# Nanobody variants against a MarR family protein

The target is a MarR family protein from Planctomycetes bacterium Poly30.

Target sequence: MALKPQDLVVCLQLALPDYPEEWTYPELAGRLKLSISESNAATHRASAARLLTSGSGRSEKPRPVRASLLRFLEGGVPFAFYAHPGEMVRGVPTAHWAPPLSEQLVAMPQSLLVWPSAKGKARGQSLRPLYKTVPEAAAESESLYAALALVDALRVGRQRERKLAMSELSKLLESK

Starting nanobody, numbered sequentially along the chain: EVQLVESGGGLVQAGGSLRLSCVASGITVEDSYLAWYRQPPGNERDWVATILLKHTFYADSVKGRFTVSRDNAKNTLYLQMNSLEPEDTATYYCWDFENRIWGQGTLVTVSS

Here is the predicted structure of the unmutated complex.
């Protein structure tokens, strides 16, 4: 049994401070454009991987283990969920070409990176989204978009982009 | 071909308001990935605000005071600046991420 890409999407959503601590599986599924059963399965896989608590108190839903999530993002994601740029398409900017990193990295020599999407109009090299529902879920939430784009910078970026992405993810995922 | 022309800068007292305009040609503002940057005298260019699809993003120093918006009929990006402070004194630039084009800038001076 292995962690799946959508399990990381679930972990990110639950770790964002603007997402309610009291949540239900139907609400999470609707938010992430997943089925209710997949949202439930994703939390079980993420708990087995120790990215969420197992609900060991019997009265609590799984909660993000922020230290473990940040360690996995930094050391695991670049290898487990790597990505390579593809052909030029239209789509939605991601990775270090999306906020917040794009605002810091103005003088970049490369073409944009985009999730292919009929709703996106930017031209760039394609990057396969972490999971197929990512562009739709990201359109609903600025904080989730930022988190998913930062993860893509870990998936495709070089050392500098990865370091910047980790710094921004640490700030974004603070539980305050 | 692609051009961005900023205007609307000037001298304003602290607490005042200004609206900057960035008129685009060669691109459609509605479909574009655009931002405002500013360069204070003697300093590096700093990010101010970004508009991308229906999302807007702001630097912490301007949140709640500045608003970025589009006027698609005029093919223009706006920056509404309220509650201006002397620290907002800078040349303000419009930036197109896709074409990597700056405008020539418009100077904003905020006096105390």
């Amino acid at each position: 049994m292995a962690l799946k890409p959508q399990d990381l999407v679930v972990c990110l959503q639950l770790a964002l401070p603007d997402y309610p601590e009291e949540w239900t599986y139907p609400e999470l599924a609707g938010r992430l454009k997943l089925s209710i059963s997949e949202s439930n399965a994703a939390t079980h896989r993420a708990s087995a991987a120790r990215l969420l608590t197992s609900g060991s108190g019997r009265s609590e839903k799984p909660r993000p283990v922020r230290a473990s999530l940040l360690r996995f993002l930094e050391g695991g994601v670049p290898f487990a969920f790597y990505a390579h740029p593809g052909e030029m398409v239209r789509g939605v900017p991601t990775a270090h070409w999306a906020p917040p990193l794009s605002e810091q990295l103005v003088a970049m020599p490369q073409s944009l990176l985009v999730w292919p999407s009929a709703k996106g109009k930017a031209r760039g090299q394609s990057l396969r989204p972490l999971y197929k529902t990512v562009p739709e879920a990201a359109a609903e939430s600025e904080s989730l978009y930022a988190a998913l784009a930062l993860v893509d910078a870990l998936r495709v970026g070089r050392q500098r982009e990865r370091k910047l992405a980790m710094s921004e993810l640490s700030k974004l995922l603070e539980s305050k | 071909e692609v051009q961005l022309v900023e205007s609307g800068g000037g001298l304003v007292q602290a607490g005042g308001s200004l609206r900057l305009s960035c008129v685009a040609s060669g691109i459609t503002v509605e479909d574009s990935y655009l931002a405002w940057y500013r360069q204070p005298p003697g300093n590096e260019r700093d990010w101010v605000a970004t508009i991308l699809l229906k999302h807007t993003f702001y630097a912490d120093s301007v949140k709640g005071r500045f608003t970025v918006s589009r006027d698609n009929a005029k093919n223009t990006l706006y920056l509404q600046m309220n509650s201006l402070e002397p620290e907002d004194t800078a040349t303000y630039y419009c930036w197109d991420f896709e074409n990597r084009i700056w405008g020539q800038g418009t100077l904003v001076t905020v006096s105390s």

All structures and binding outcomes here are computed, and none comes from a measurement.

## CDR1 and CDR2 around the target's Pro93 and Pro99

Y33V is predicted to destabilize the complex severely relative to the starting nanobody, which remains the parent sequence. The binder's Tyr33 rests against the target's Pro93 and Trp97 and hydrogen-bonds to Ser102 and the Trp97 backbone. The variant has no reliable pose, plausibly because valine lacks both the reach and the hydroxyl of tyrosine.

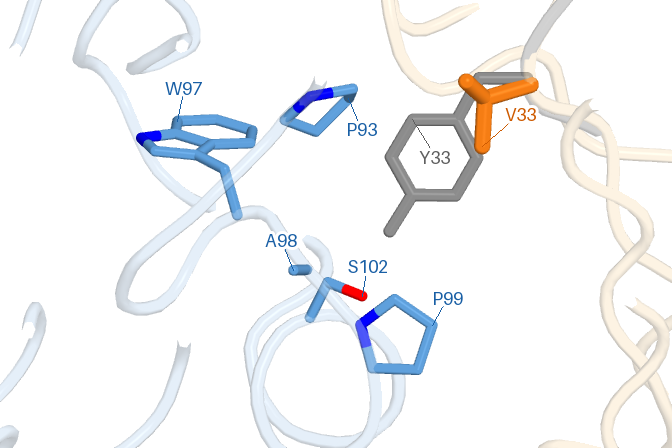
Y33V overlaid on the parent pose near target Pro93, Trp97 and Ser102, with the old side chain gray, the new one orange and target residues blue. The close-ups each come from a single predicted structure, whose polar contacts are dashed; the description keeps to bonds found in a majority of the models.

K54R+T56R+F57A is a much poorer predicted binder and is dropped. In the parent, Lys54 only grazes the target's Ala139, the Thr56 backbone hydrogen-bonds to its Glu142, and Phe57 covers its Pro99 and Glu142. Losing that ring could explain the uncertain placement of the variant, but the two arginines may also contribute.

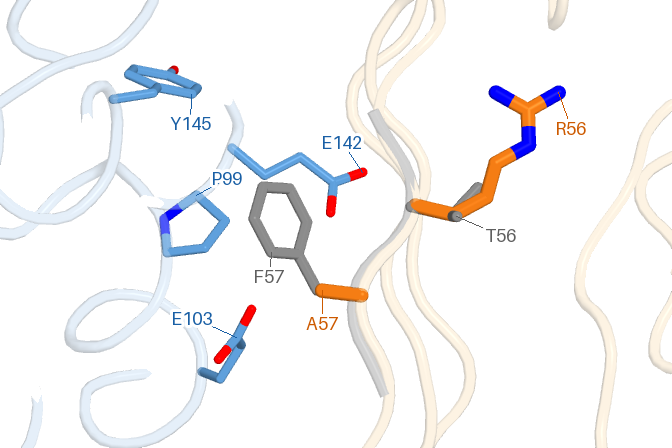
F57A and T56R overlaid on the parent pose, with target Pro99, Glu142 and Tyr145.

Y33P+H55G+R100K is predicted to diminish binding sharply, so the parent stays. Besides removing the Tyr33 ring, it strips away His55, which lies against the target's Ala139, Glu142 and Tyr145. It also replaces Arg100, a hydrogen-bond donor to the target backbone from Met108 to Gln110. No dependable pose emerges, and the blame cannot be divided among the swaps.

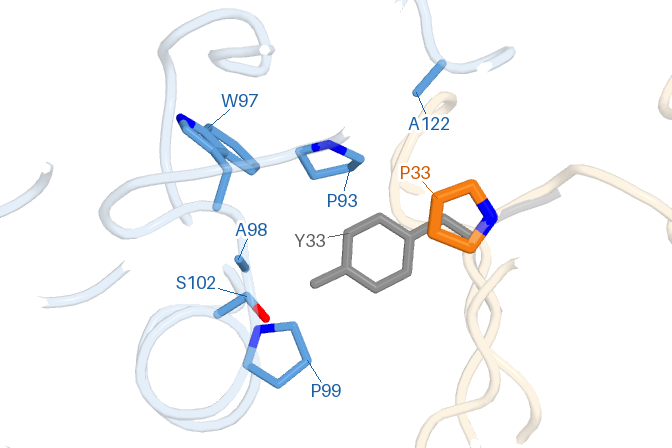
Y33P overlaid on the parent pose beside target Pro93, Trp97 and Ser102.

L53K is predicted to destabilize the complex greatly and is set aside. The binder's Leu53 makes a nonpolar contact with the target's Val92, whereas the lysine variant docks with little certainty. A charged amine is probably a poor partner for valine, particularly with the target's own Lys119 and Lys121 nearby.

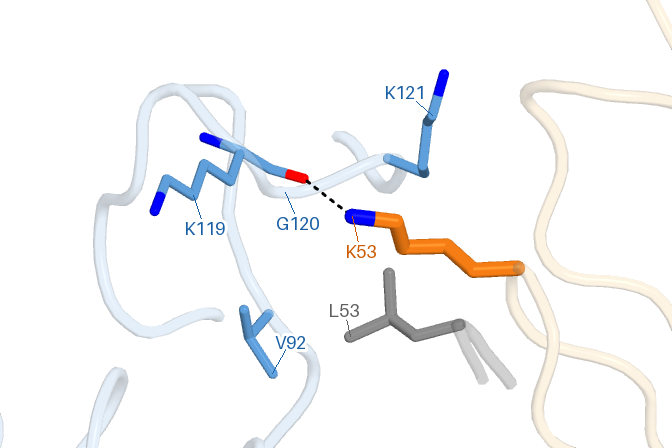
L53K with target Val92, Lys119 and Lys121.

With L52D, the nanobody is a far poorer predicted binder, and the parent is unchanged. Leu52 sits among the target's Pro93, Pro99 and Tyr145, a largely hydrophobic cluster of rings. Aspartate would have to shed water there without a compensating charge, which may be why no clear binding mode remains.

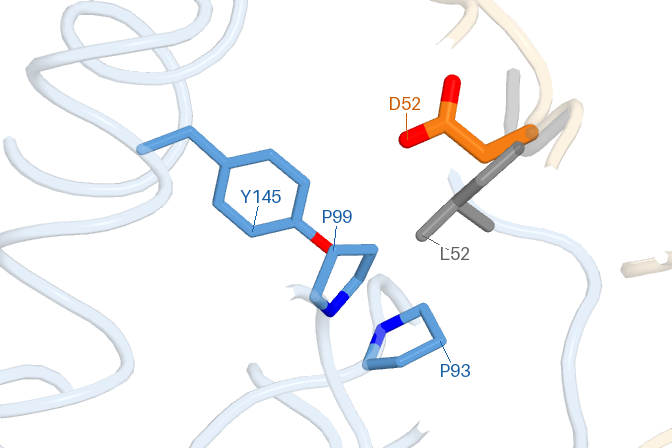
L52D overlaid on the parent pose among target Pro93, Pro99 and Tyr145.

Y33W is predicted to diminish binding heavily and is not kept. Tryptophan is still aromatic, but it is bulkier and cannot reproduce the geometry of the tyrosine's hydrogen bonds to the target's Trp97 and Ser102. The variant's pose is unreliable, as with valine, suggesting that this site needs a particular shape as well as nonpolar surface.

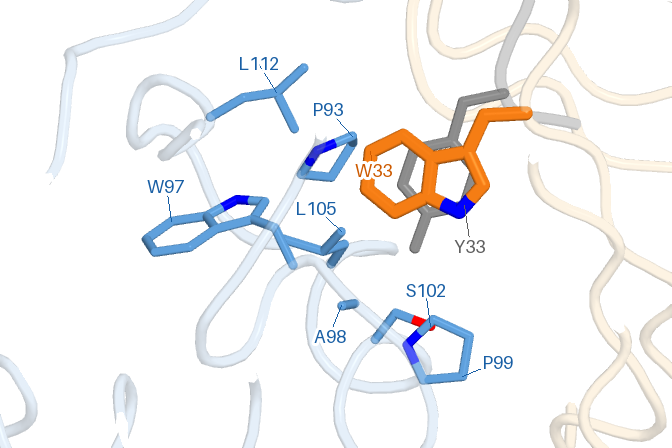
Y33W with target Pro93, Trp97, Pro99 and Ser102.

## CDR3 near the target's Ser102 and Arg123

F97W makes a much poorer predicted binder and is discarded. The binder's Phe97 leans on the target's Ser102, and with tryptophan the complex has no well-defined arrangement. The larger ring may not fit, although this modest contact does little to explain so large a loss.

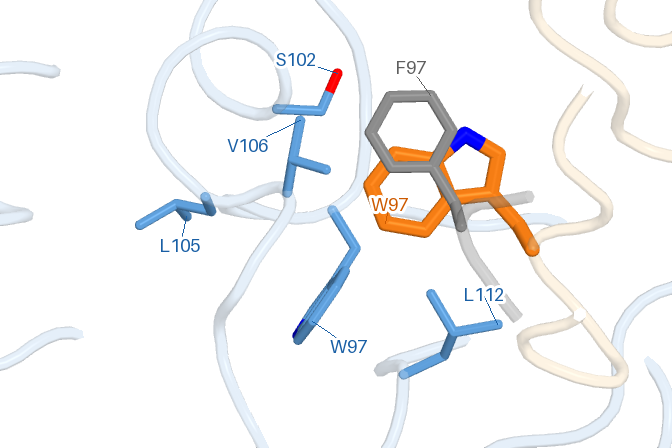
F97W near target Trp97, Ser102, Leu105 and Val106.

E98D is predicted to destabilize the complex substantially, leaving the parent in place. The binder's Glu98 touches the target's Leu112 and hydrogen-bonds to the Arg123 backbone. Aspartate keeps the charge but is one methylene shorter, and the variant fails to dock convincingly. Reach therefore seems to matter here.

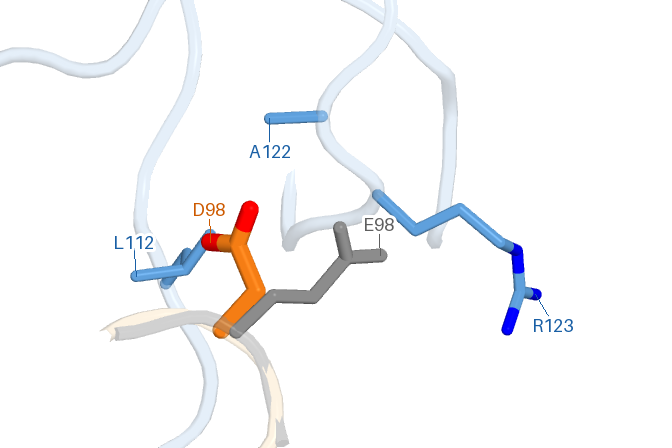
E98D overlaid on the parent pose beside target Leu112, Ala122 and Arg123.

## CDR1 and the CDR2 face toward the target's Tyr145

S32A is predicted to boost binding, and this variant becomes the parent sequence. Neither serine nor alanine at binder position 32 keeps a persistent contact with the target, so contacts do not explain the gain. The swap might influence how CDR1 presents the adjacent Tyr33.

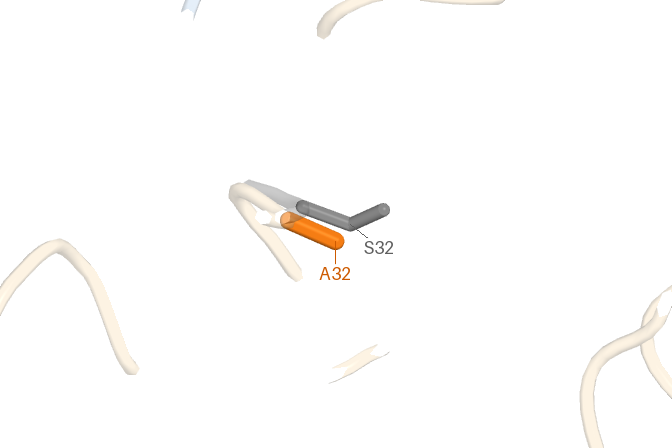
S32A, with no target residue close enough to be drawn.

Against this new parent, Y33F+L52A+F57Y is a far poorer predicted binder and is dropped. It removes the Tyr33 hydroxyl, cuts Leu52 back from the target's Pro93, Pro99 and Tyr145, and adds a hydroxyl to the ring facing the target's Pro99 and Glu142. Any of these could underlie the lack of a trustworthy pose.

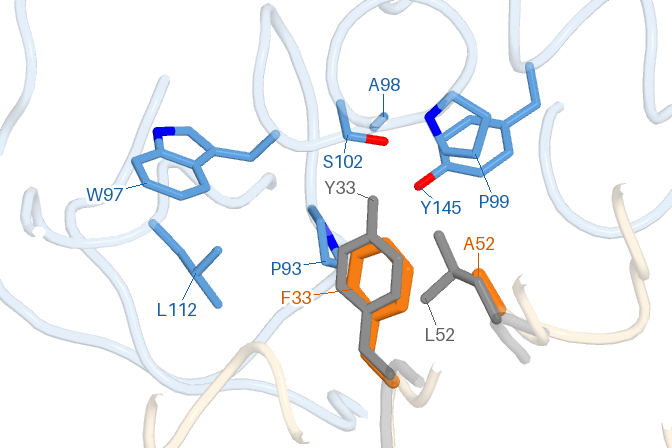
Y33F and L52A with target Pro93, Trp97, Pro99, Ser102 and Tyr145.

F57V is predicted to diminish binding steeply, so Phe57 is retained. Its flat ring spans the target's Pro99 and Glu142, while the valine variant cannot be placed with confidence. Aromatic rings stack well against proline, and a short branched side chain probably covers too little of that surface.

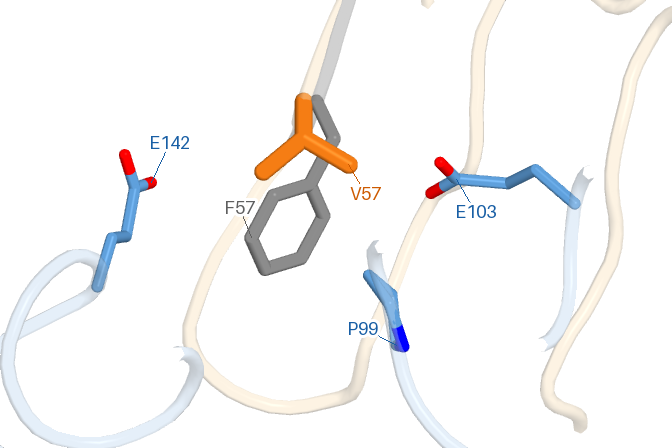
F57V overlaid on the parent pose near target Pro99, Glu103 and Glu142.

H55K is predicted to destabilize the complex severely and is not carried forward. In this parent, His55 hydrogen-bonds to the backbone of the target's Ala138 and nestles against Ala139, Ser141, Glu142 and Tyr145. Lysine might seem a good match for Glu142, yet it yields no credible pose. The site may value a compact ring above an opposite charge.

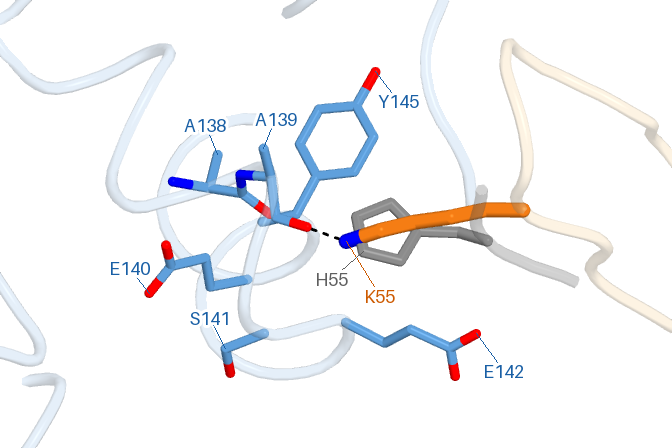
H55K with target Ala138, Ala139, Ser141, Glu142 and Tyr145.

L52Y gives a much poorer predicted binder, and the parent again stands. Leucine fits between the target's Pro93, Pro99 and Tyr145, but the tyrosine variant has no settled position. Together with the aspartate result, this suggests room for a modest aliphatic side chain and little tolerance for bulk or charge.

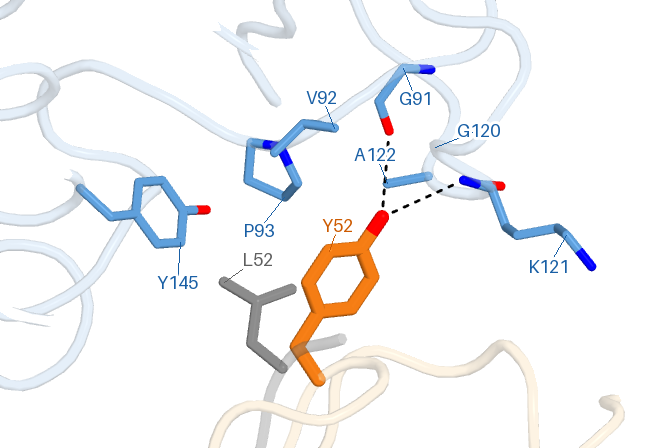
L52Y beside target Val92, Pro93 and Tyr145.

## CDR3 and its neighboring loops

R100K is predicted to boost binding strongly and joins S32A in the parent sequence. In the outgoing parent, Arg100 touches the target's Met108 and hydrogen-bonds to the backbone of Val106, Ala107 and Met108. Lys100 bonds to the Gln110 backbone instead, and the binder's Glu98 loses its contact with the target's Leu112.

These contacts do not readily explain the gain, though a slimmer side chain may be easier to accommodate. The result also points to Y33P or H55G as the likelier problem in the earlier variant containing R100K.

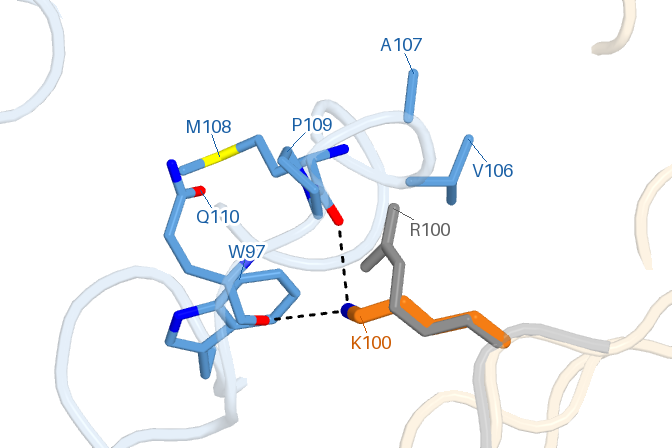
R100K along the target stretch from Val106 to Gln110.

Y33F+T50Y+E98D is predicted to destabilize the complex greatly and is set aside. It removes the hydroxyl linking Tyr33 to the target's Trp97 and Ser102, and puts a bulky ring where Thr50 hydrogen-bonds to the target's Glu103. It also shortens Glu98, which now lies along the target's Ala122 and Arg123. The docking is too uncertain to show which change matters most.

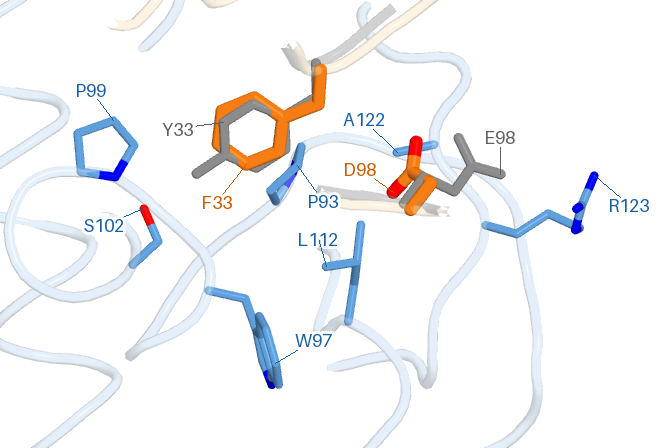
Y33F and E98D overlaid on the parent pose, with target Trp97, Ser102, Ala122 and Arg123.

E98D alone is a far poorer predicted binder in this background too, so glutamate stays. The parent's Glu98 hydrogen-bonds to the target's Arg123 backbone, a link that aspartate may be too short to keep, and the variant again lacks a dependable pose. This swap could account for the preceding loss by itself, leaving the effects of Y33F and T50Y unresolved.

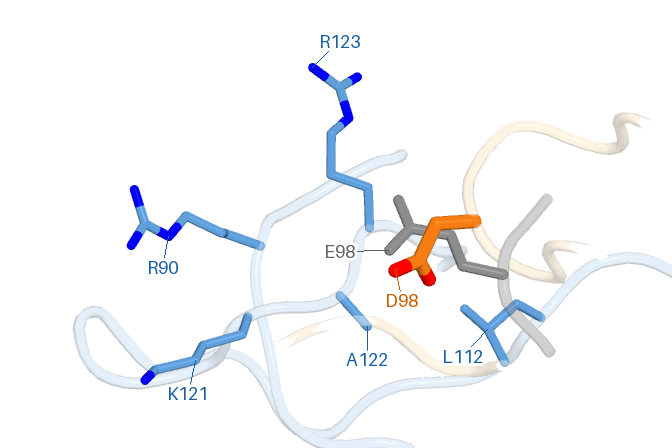
E98D near target Arg90, Lys121, Ala122 and Arg123.

D31Y+Y33V+F97H is predicted to diminish binding sharply and is discarded. It takes away the acidic Asp31 beside the target's Lys121, shrinks Tyr33, and puts a more polar ring against the target's Ser102. No convincing complex results. Y33V was damaging alone, so little can be concluded about the other swaps.

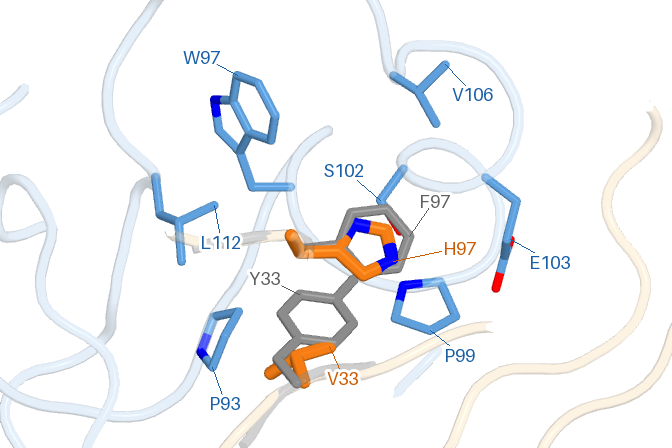
Y33V and F97H overlaid on the parent pose, with target Pro93, Trp97, Pro99 and Ser102.

L52V+H55F+K100I is predicted to stabilize the complex and becomes the parent sequence. Val52 keeps the leucine's contacts with the target's Pro93, Pro99 and Tyr145. Phe55 gives up the histidine's hydrogen bonds to the Ala138 and Ala139 backbone, but lies against Ala139, Ser141, Glu142 and Tyr145. Ile100 trades the bond to the target's Gln110 for nonpolar contact with its Pro109 and Leu112.

The nanobody also shifts on the target. Its Tyr33 loses the hydrogen bonds to the target's Trp97 and Ser102, now meeting Gly120 and Lys121 and bonding to the Lys121 backbone. The binder's Tyr37 loses its bond to the target's Glu103 backbone. Better hydrophobic packing may outweigh these losses, but no single swap can take the credit.

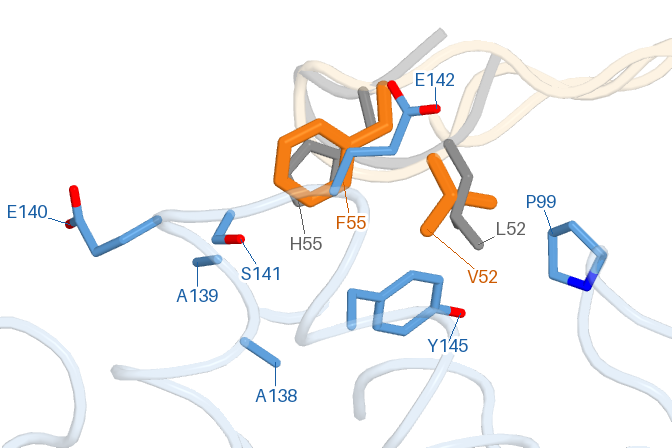
H55F and L52V with target Pro99, Ala139, Ser141, Glu142 and Tyr145.

## What the target wants from a binder

The best design overall carries S32A+L52V+H55F+R100I. It is a much better predicted binder than the starting nanobody, and its interface is modelled with confidence.

Final sequence: EVQLVESGGGLVQAGGSLRLSCVASGITVEDAYLAWYRQPPGNERDWVATIVLKFTFYADSVKGRFTVSRDNAKNTLYLQMNSLEPEDTATYYCWDFENIIWGQGTLVTVSS

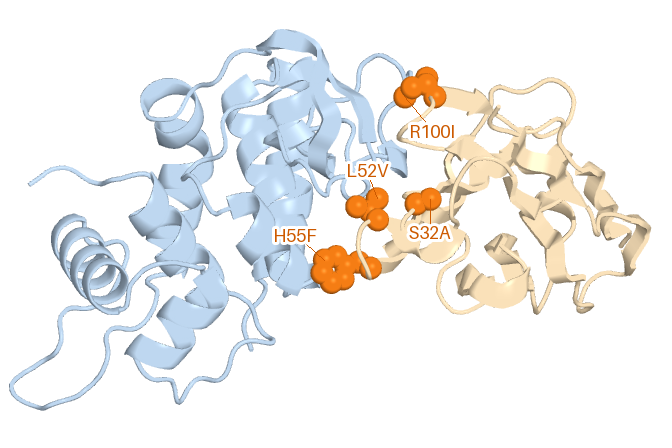
The whole final complex, with the target pale blue, the binder pale orange and side chains that differ from the start as orange spheres.

The predictions favor a largely nonpolar CDR2 over the target's Val92, Pro93, Pro99 and Tyr145. That means valine or leucine at binder position 52, leucine at 53, a compact ring at 55 and phenylalanine at 57. In CDR1 they favor tyrosine at 33, which touches the target's Pro93 in both poses, and alanine at 32, outside the contact surface.

In CDR3, the final model sets Trp95 and Ile100 against the target's Pro109 and Leu112, and Phe97 against its Pro93, Leu112 and Ala122. Position 100 accepts change: lysine outperforms arginine, and isoleucine works in combination. Position 98 favors glutamate, which ends up in a salt bridge with the target's Arg90.

The predictions argue against charge at binder positions 52, 53 and 55, against larger rings at 33, 52 and 97, and against shortening the side chains at 33, 57 and 98.